The target is a glycosyl transferase.

Target sequence: MSKISVIIPPYNVEKYVERTLRSLMAQTFKDFEVIIINDGSTDNTEKIIQEVLQNANFQWKLINQENQGVSAARNRGIIESKGGYVCFLDADDYYHPTFLEKMYNKAKEKNYDLVFCNFSYVDENGKTILEPKQSKK

Starting minibinder sequence: MKETTEEVFKKFIEKIMNAPDKLSEKEKDILDKQVEFVKDDFKAPEKKGKPSPSPGFILSKKNQEKLKERLEKIEEERKKQ

Co-folded model of the target and the binder:
């Protein structure tokens, strides 16, 4: 049984989604599942997701639905999740390699209900940066 | 219109980070008892690059619906003032 469910709601993100998924392959924490709610993409998003996930080192579920908006996709991701914790990763973002490990360990210290970080920002080389930048969405 | 789970918690996190002086006593109690911040896990990179723009958080799946309802009630009470 996975400790964390990572919910990803892609819609027409063919240019970005591979990086998003590969950031999950790079996590130091391994006990998670990925719930991908593909919200009616009309570009190559689904094809790229399936190609990358063939080599995934984590459990995953890909659900395709008619476009209903990111909020509906996230809600469905919660319903499909089996993890003790849930988090939301936009399909054009990515995590620092230690994100899941640090968040999970902190949550378990006193069984916190919500754990957040100041920001999980990385530069073009994958190094963490401290200051937030605007979302591309 | 009701906000989704992600929206409710994102707004609360943004208030904690950007306007902590505007937290109600009920919100401060939630922060003290049920919420934690991971600050020691950030390192300032040597230079800026492409951003990862989402603030990160995780939620206890078991407890998040009750906590969401508490936050929603606090916000509803604020709007009546």
């Amino acid at each position: 049984m996975s400790k964390i469910s990572v919910i990803i709601p892609p819609y027409n993100v063919e240019k970005y989604v591979e990086r998003t998924l590969r950031s999950l392959m790079a996590q130091t924490f391994k006990d998670f599942e990925v719930i991908i709610i593909n919200d009616g993409s009309t570009d190559n998003t689904e094809k790229i997701i399936q190609e990358v996930l063939q080599n995934a080192n984590f459990q995953w579920k890909l659900i395709n639905q008619e476009n209903q908006g990111v909020s509906a996709a996230r809600n469905r991701g919660i319903i499909e999740s089996k993890g003790g914790y849930v988090c939301f990763l936009d399909a054009d973002d990515y995590y620092h390699p230690t994100f899941l490990e640090k968040m999970y360990n902190k949550a378990k210290e006193k069984n916190y209900d919500l754990v957040f970080c100041n920001f999980s920002y990385v530069d073009e080389n994958g190094k963490t940066i401290l200051e937030p930048k605007q979302s591309k969405k | 219109m009701k906000e989704t789970t992600e929206e409710v918690f994102k707004k609360f996190i943004e208030k904690i980070m950007n306007a902590p002086d505007k937290l109600s006593e009920k919100e401060k109690d939630i922060l003290d008892k049920q919420v934690e911040f991971v600050k020691d896990d950030f390192k300032a990179p040597e230079k800026k690059g492409k951003p990862s723009p989402s603030p990160g958080f995780i939620l206890s799946k078991k407890n998040q619906e009750k906590l969401k309802e508490r936050l929603e009630k606090i916000e509803e009470e604020r709007k009546k003032q």

All structures and effects on binding here come from computation and are presumably reasonable guesses, but none has been measured.

The first mutant is E6S/K43Y. In the starting binder, Glu6 forms a salt bridge with target Arg74 and packs against target Phe88, while Lys43 has no steady partner. Claim: this mutant and its parent sequence bind about equally. True or false?

Prediction: False; it binds far worse and is dropped. Tyr43 reaches target Tyr94, His96 and Val122, but Ser6 keeps only Phe88. Losing Arg74, now near the binder's like-charged Lys10, may outweigh the gain.

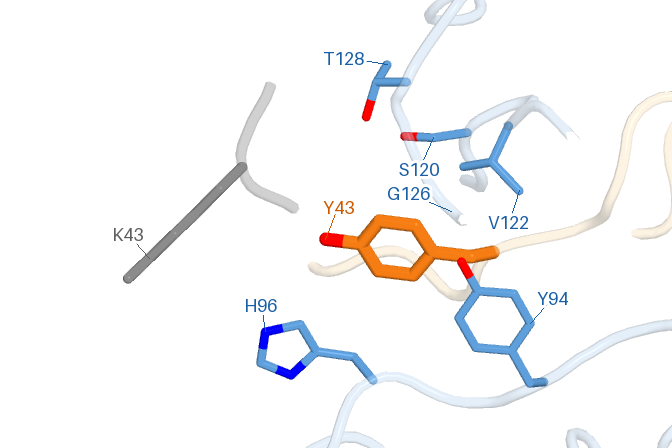
K43Y near target Tyr94, His96 and Val122, overlaid with the old side chain gray, the new one orange and the target blue. Each close-up shows one of several predicted models, with close polar atoms joined by dashes; only those that persist from model to model count as bonds in the text.

P45S/E46N replaces two binder residues that lack steady target contacts. Relative to the parent sequence, is it a tighter or a looser binder?

Prediction: Tighter, and it becomes the parent sequence. Ser45 forms backbone hydrogen bonds with target Ser120 and Val122, while Asn46 meets target Tyr16, Asp92 and Asp93. Serine has the backbone NH that proline lacks, and asparagine removes a negative charge beside two aspartates, so either could help.

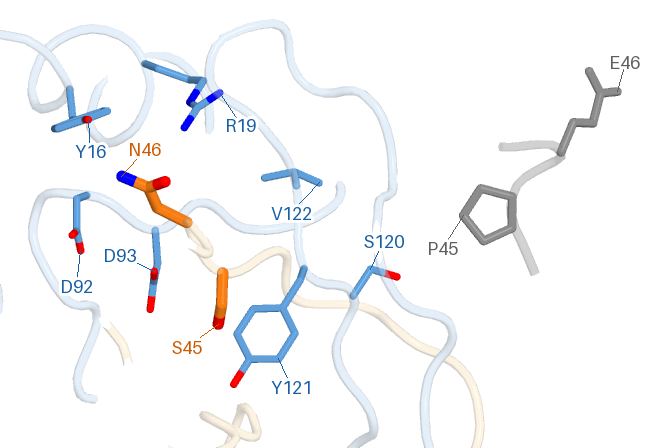
P45S/E46N overlaid near target Asp92, Asp93, Ser120 and Val122.

Binder Thr4 touches target Ser71 and Asn75, and Lys43 now forms a salt bridge with target Asp93. Would T4S/K43Y count as affinity-maturing?

Prediction: No, affinity stays flat, and the parent sequence stands. Ser4 keeps only Ser71. Tyr43 hydrogen-bonds to target Asp90 and Asp93 and packs against Leu89, Tyr95 and Phe119, perhaps compensating for the lost charge pair.

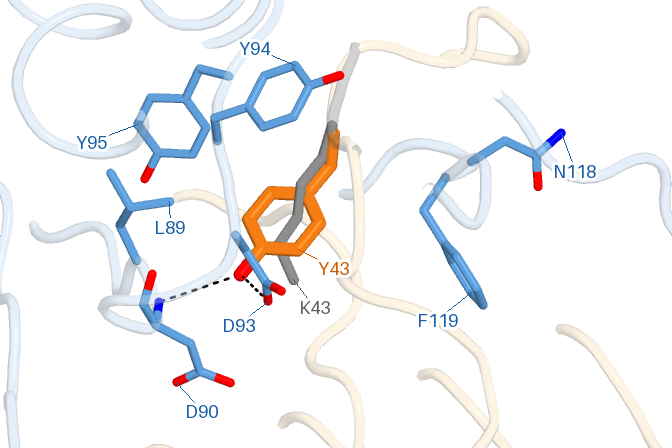
K43Y among target Leu89, Asp90, Asp93 and Phe119.

Binder Glu7 hydrogen-bonds to target Ser71, and Asp40 pairs its backbone with target Asn118. Claim: E7I/D40E leaves binding about equal. True or false?

Prediction: False; it binds far worse. Glu40 keeps the backbone bond, but Ile7 has no steady partner, and binder Thr4 and Thr5 lose their contacts. The first helix may need a polar anchor here.

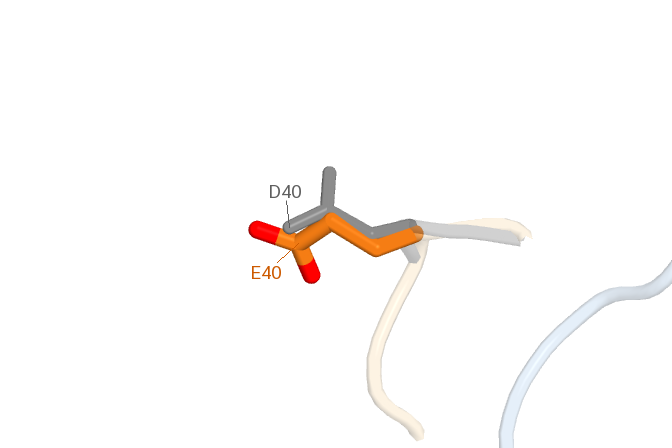
D40E, with no target residue close enough to draw.

Binder Phe37 lies against target Phe116, Cys117 and Asn118, and Asp41 hydrogen-bonds to target Ser120. Is F37W/D41Q tighter or looser than the parent sequence?

Prediction: Much looser. The mutant has no reliable placement on the target, so contacts cannot explain the result. Both side chains grow, and crowding is one possibility.

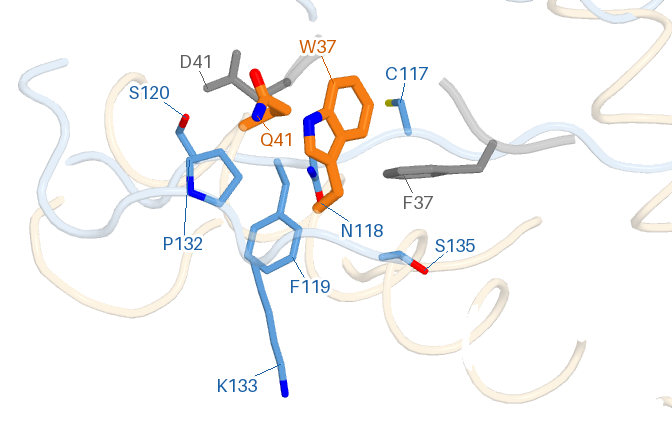
F37W/D41Q on the parent's pose, near target Asn118, Phe119 and Ser120.

Binder Thr4 sits by target Ser71 and Asn75, while Phe42 packs against target His96, Phe99, Lys102 and Cys117. Would T4I/F42R mature affinity?

Prediction: No, it erodes affinity severely, leaving the binding mode uncertain. Arginine plausibly fits badly in a largely nonpolar site bordered by lysine, though the change at position 4 may contribute.

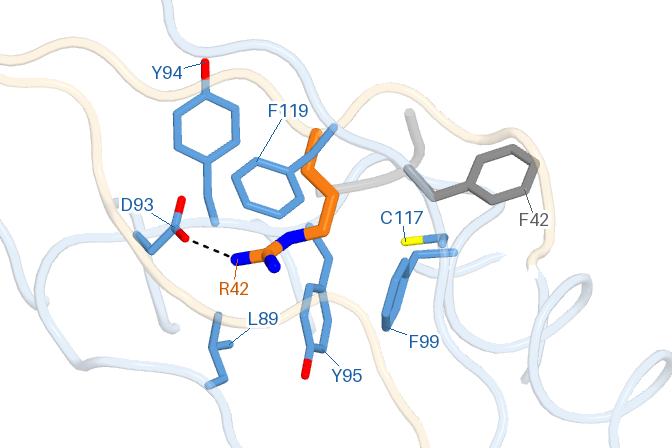
F42R near target Tyr95, Phe99 and Cys117.

In the binder's first helix, Phe12 grazes target Leu114, and Ile13 packs against Leu114 and Phe116. Claim: F12Y/I13W binds about as well as the parent sequence. True or false?

Prediction: False; it binds far worse. Both positions lose Leu114, although Trp13 keeps Phe116. The larger side chains may keep the helix from settling onto this hydrophobic patch.

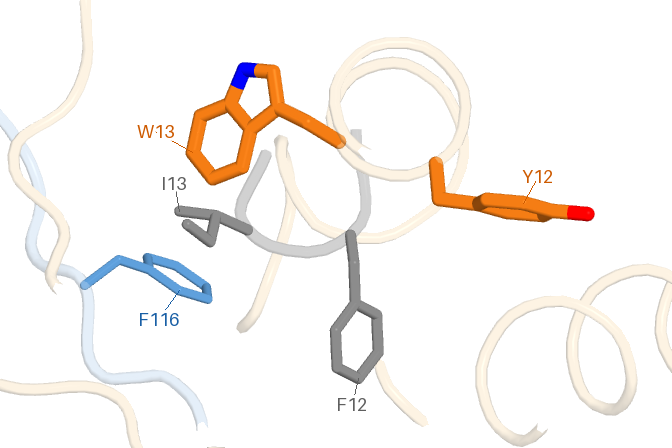
F12Y/I13W overlaid beside target Phe116.

Binder Ser54 brushes target Asp90, Asp93 and Phe119, while Phe57 packs against target Phe88, Leu114 and Phe116. Does S54F/F57Q bind more tightly or more loosely?

Prediction: More loosely. Phe54 reaches Phe88, and Gln57 hydrogen-bonds to that residue's backbone but loses Leu114. A polar amide is probably a poor substitute for a ring in this greasy cluster.

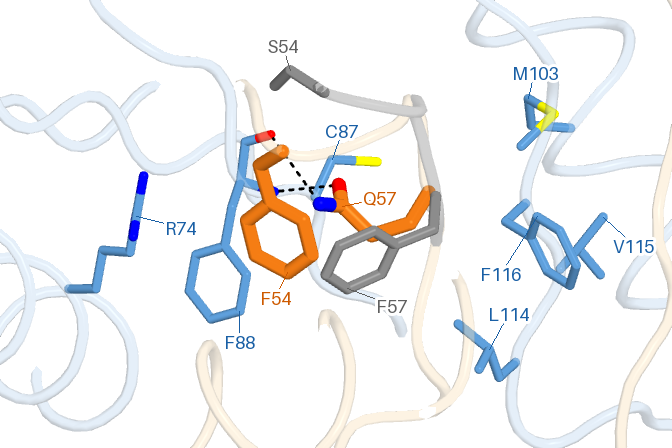
S54F/F57Q near target Phe88, Leu114 and Phe116.

Binder Glu6 pairs with target Arg74, and Ser60 contacts target Tyr85 and Asp113. Would E6F/S60N be an affinity-maturing step?

Prediction: No, affinity stays flat, and neither change is kept. Asn60 preserves serine's contacts. Phe6 loses the salt bridge but packs against both Arg74 and target Phe88, which suggests that reaching Arg74, as serine did not, matters more than charge.

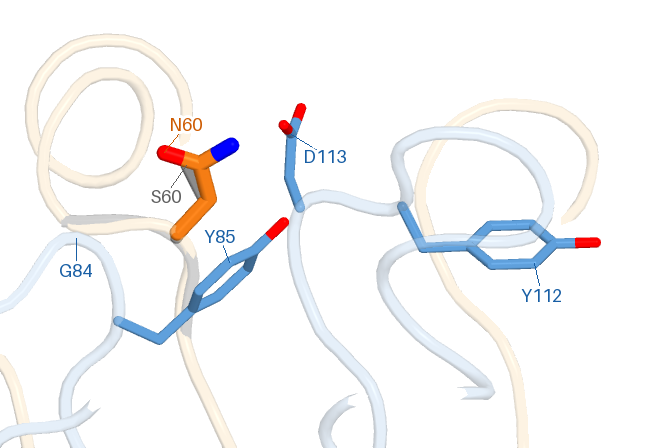
S60N beside target Tyr85 and Asp113.

Binder Asp41 hydrogen-bonds to target Ser120, and Ile58 nestles among target Ile4, Tyr85, Cys87, Met103 and Val115. Claim: D41A/I58M binds about equally to the parent sequence. True or false?

Prediction: False; it binds far worse, with no dependable docking. Alanine cannot make the side-chain hydrogen bond, and flexible methionine may fit less well than branched isoleucine. Their effects cannot be separated.

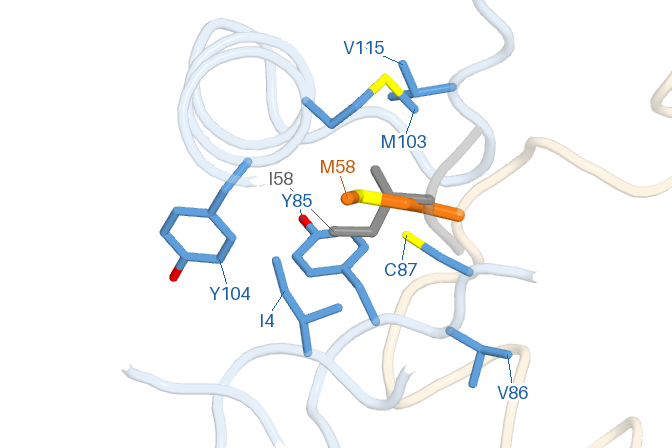
I58M among target Ile4, Tyr85, Met103 and Val115.

Binder Ile16 touches target Phe116, while Glu36 lies against target Lys106 and Tyr112 and forms a salt bridge with Lys137. Is I16F/E36A a tighter or a looser binder?

Prediction: Looser. Phe16 still meets Phe116, and Ala36 retains the backbone bonds to target Leu114 and Phe116. The salt bridge disappears along with other contacts to Lys137, which may account for the decline.

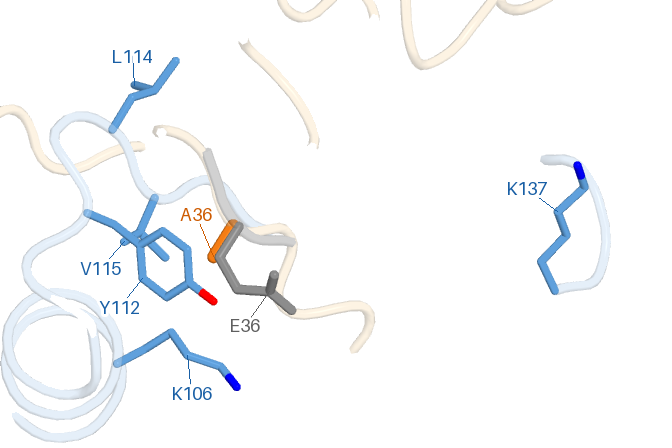
E36A near target Lys106, Tyr112 and Lys137.

Binder Ala44 packs against target Tyr94 and Val122, and Ile58 occupies the pocket around target Met103 and Val115. Would A44M/I58R mature affinity?

Prediction: No, it erodes affinity sharply, and no trustworthy complex emerges. A charge in the hydrophobic pocket is a likely problem, although Met44 could also be too large.

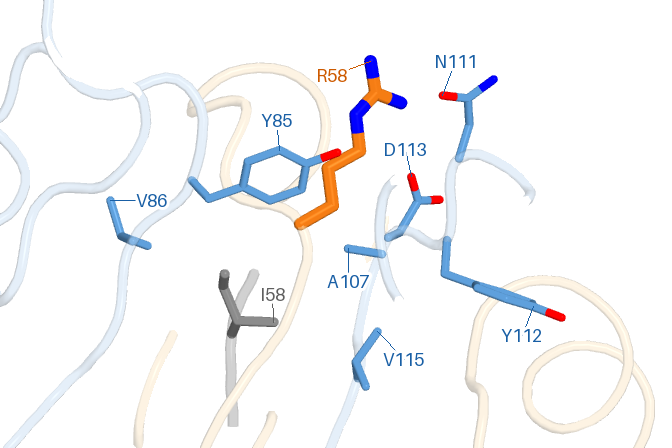
I58R on the parent's pose, near target Tyr85, Asp113 and Val115.

Binder Phe42 rests against target His96, Phe99, Lys102 and Cys117. Lys47 touches target Tyr121 and Ile129 and bonds to the backbone of Val122. Claim: F42L/K47P leaves binding about equal. True or false?

Prediction: False; it binds better and becomes the parent sequence. Leu42 adds target Met103 and a backbone bond to Asn118, while binder Asp40 gains a salt bridge with Lys102. Pro47 keeps only Tyr121. Leucine may seat more snugly and proline may stiffen the loop, but neither is tested alone.

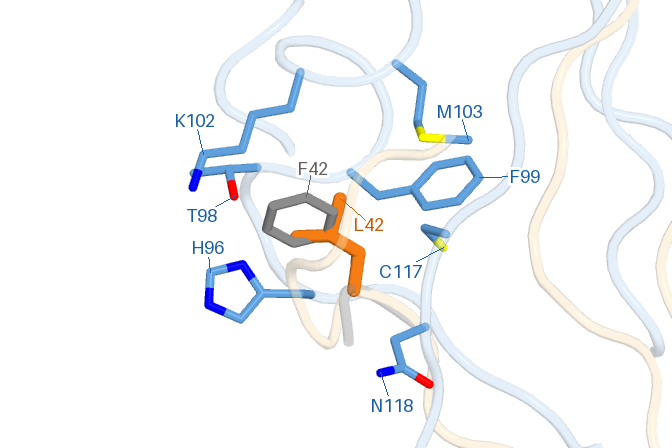
F42L among target His96, Phe99, Lys102 and Met103.

Binder Gln34 hydrogen-bonds to target Asp113 and pairs with the backbone there and at Leu114, while Pro53 lies on target Phe119 and Tyr121. Is Q34L/P53I tighter or looser than the parent sequence?

Prediction: Much looser, with no settled position on the target. Leucine lacks an amide to offer Asp113, and isoleucine gives up proline's rigidity, so either might be responsible.

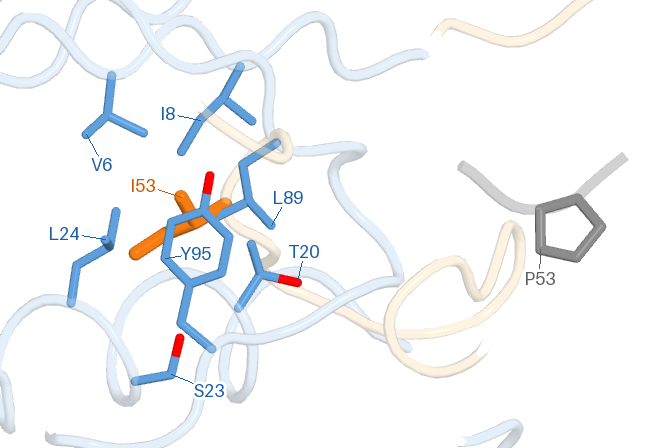
P53I on the parent's pose, near target Leu24, Leu89 and Tyr95.

Binder Thr5 packs against target Ile78 and Phe88, and Asp41 hydrogen-bonds to both the side chain and backbone of target Ser120. Would T5V/D41E count as affinity-maturing?

Prediction: No, it erodes affinity greatly. The docking is too uncertain to explain why such conservative changes cost so much. Threonine's hydroxyl may help stabilize the start of the helix.

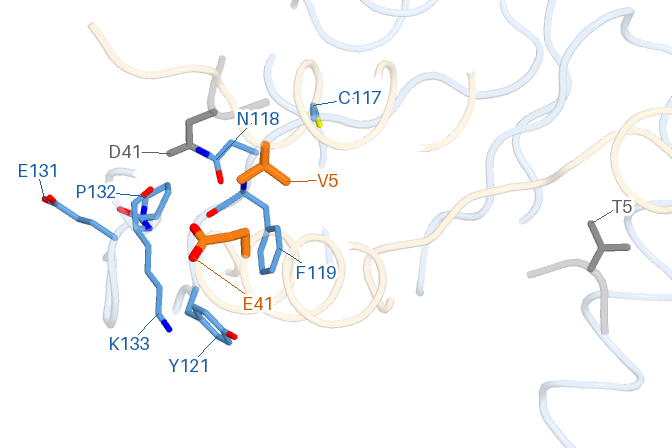
T5V/D41E on the parent's pose, near target Phe119, Glu131 and Pro132.

Binder Asp41 holds target Ser120, and Lys43 pairs with target Asp93. Claim: D41E/K43Y and the parent sequence bind about equally. True or false?

Prediction: True, about equally, so the parent sequence stays. Glu41 loses Ser120 and approaches the like charge of target Glu131, while Tyr43 again packs against target Leu89, Tyr95 and Phe119. Either glutamate is tolerable or tyrosine offsets it, which casts some suspicion on T5V in the previous mutant.

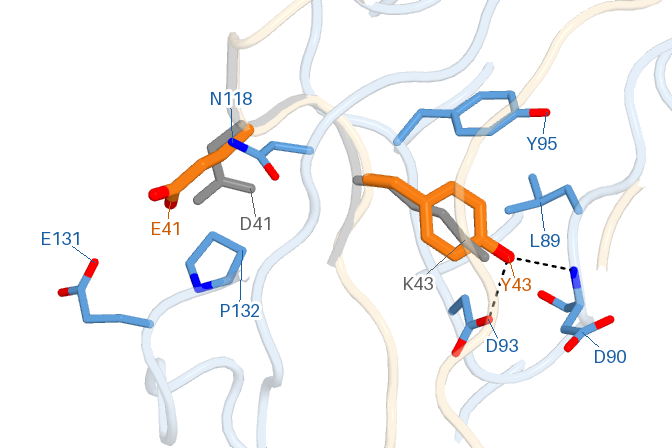
D41E/K43Y near target Asp93, Tyr95 and Glu131.

Binder Gln34 bonds to target Asp113, and Leu42 fills the site formed by target Phe99, Lys102 and Met103. Does Q34I/L42K bind more tightly or more loosely?

Prediction: Far more loosely, with no credible placement. It echoes earlier mutants that put a hydrocarbon at position 34 or a positive charge at 42, and either mismatch could suffice.

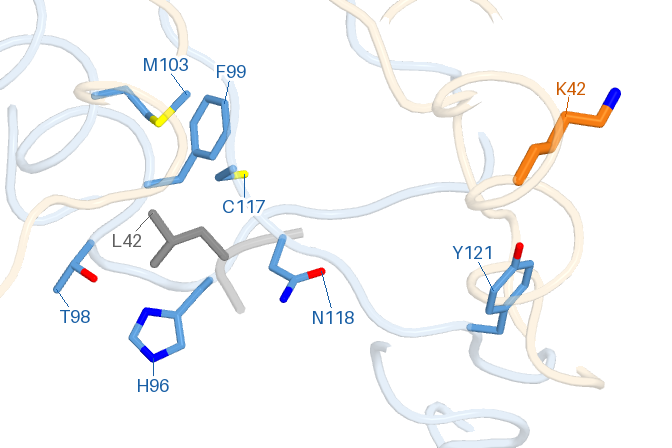
L42K on the parent's pose, near target His96, Phe99 and Met103.

Binder Asp41 bonds to target Ser120, and Phe57 sits among target Phe88, Leu114 and Phe116. Would D41E/F57L mature affinity?

Prediction: No, it erodes affinity heavily, and the complex is poorly defined. Since D41E is tolerated alongside K43Y, suspicion leans toward Leu57, which, like glutamine before it, lacks a ring to set against the target's phenylalanines.

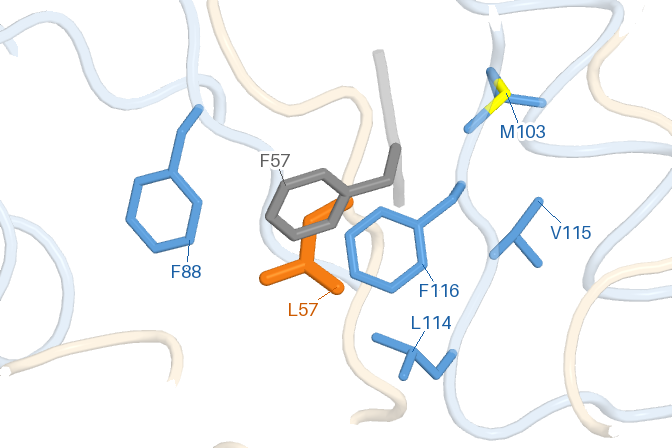
F57L among target Phe88, Leu114 and Phe116.

Binder Glu7 hydrogen-bonds to target Ser71, while Asp40 has a salt bridge with target Lys102 and a backbone bond to Asn118. Claim: E7K/D40N binds about as well as the parent sequence. True or false?

Prediction: False; it binds far worse. Lys7 finds no steady partner, Asn40 only skims the target, and binder Thr4, Thr5 and Glu6 all lose contacts. As with isoleucine at position 7, the helix tip appears to slip, though the lost salt bridge may also matter.

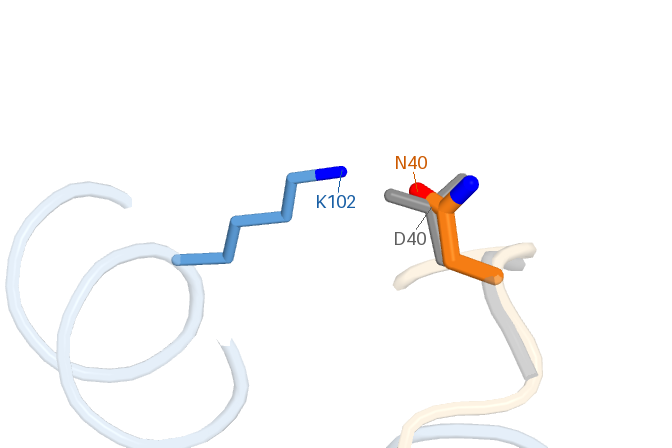
D40N beside target Lys102.

The best predicted binder overall carries F42L/P45S/E46N/K47P: MKETTEEVFKKFIEKIMNAPDKLSEKEKDILDKQVEFVKDDLKASNPKGKPSPSPGFILSKKNQEKLKERLEKIEEERKKQ

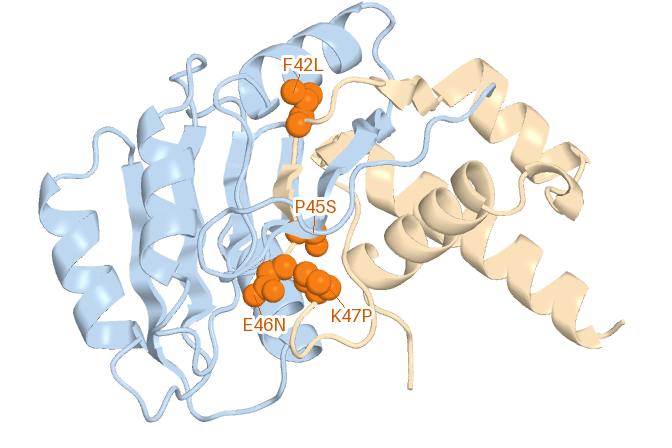
The final complex, with the target pale blue, the binder pale orange and the changed side chains as orange spheres.

What does this target want from a binder? The predictions favor backbone pairing along its exposed strands, made by binder residues 34 to 45 and 56 to 61, with hydrophobic packing alongside. That means Ile13 and Phe37 against target Phe116, aromatic Phe57 by target Phe88, and branched Ile58 and Leu42 near target Met103. Serine at 45 and neutral asparagine at 46 together appear to extend the interface.

The favored polar anchors are binder Glu7 at target Ser71, Gln34 at Asp113 and Asp40 at Lys102. Binder position 6 seems to accept glutamate or phenylalanine, both of which reach target Arg74, and position 43 accepts lysine or tyrosine.

The predictions argue against positive charge at binder positions 42 and 58, extra bulk at 12, 13 and 37, loss of the ring at 57, and removal of those polar anchors. Because every mutant carries two changes, each single-position preference remains an inference.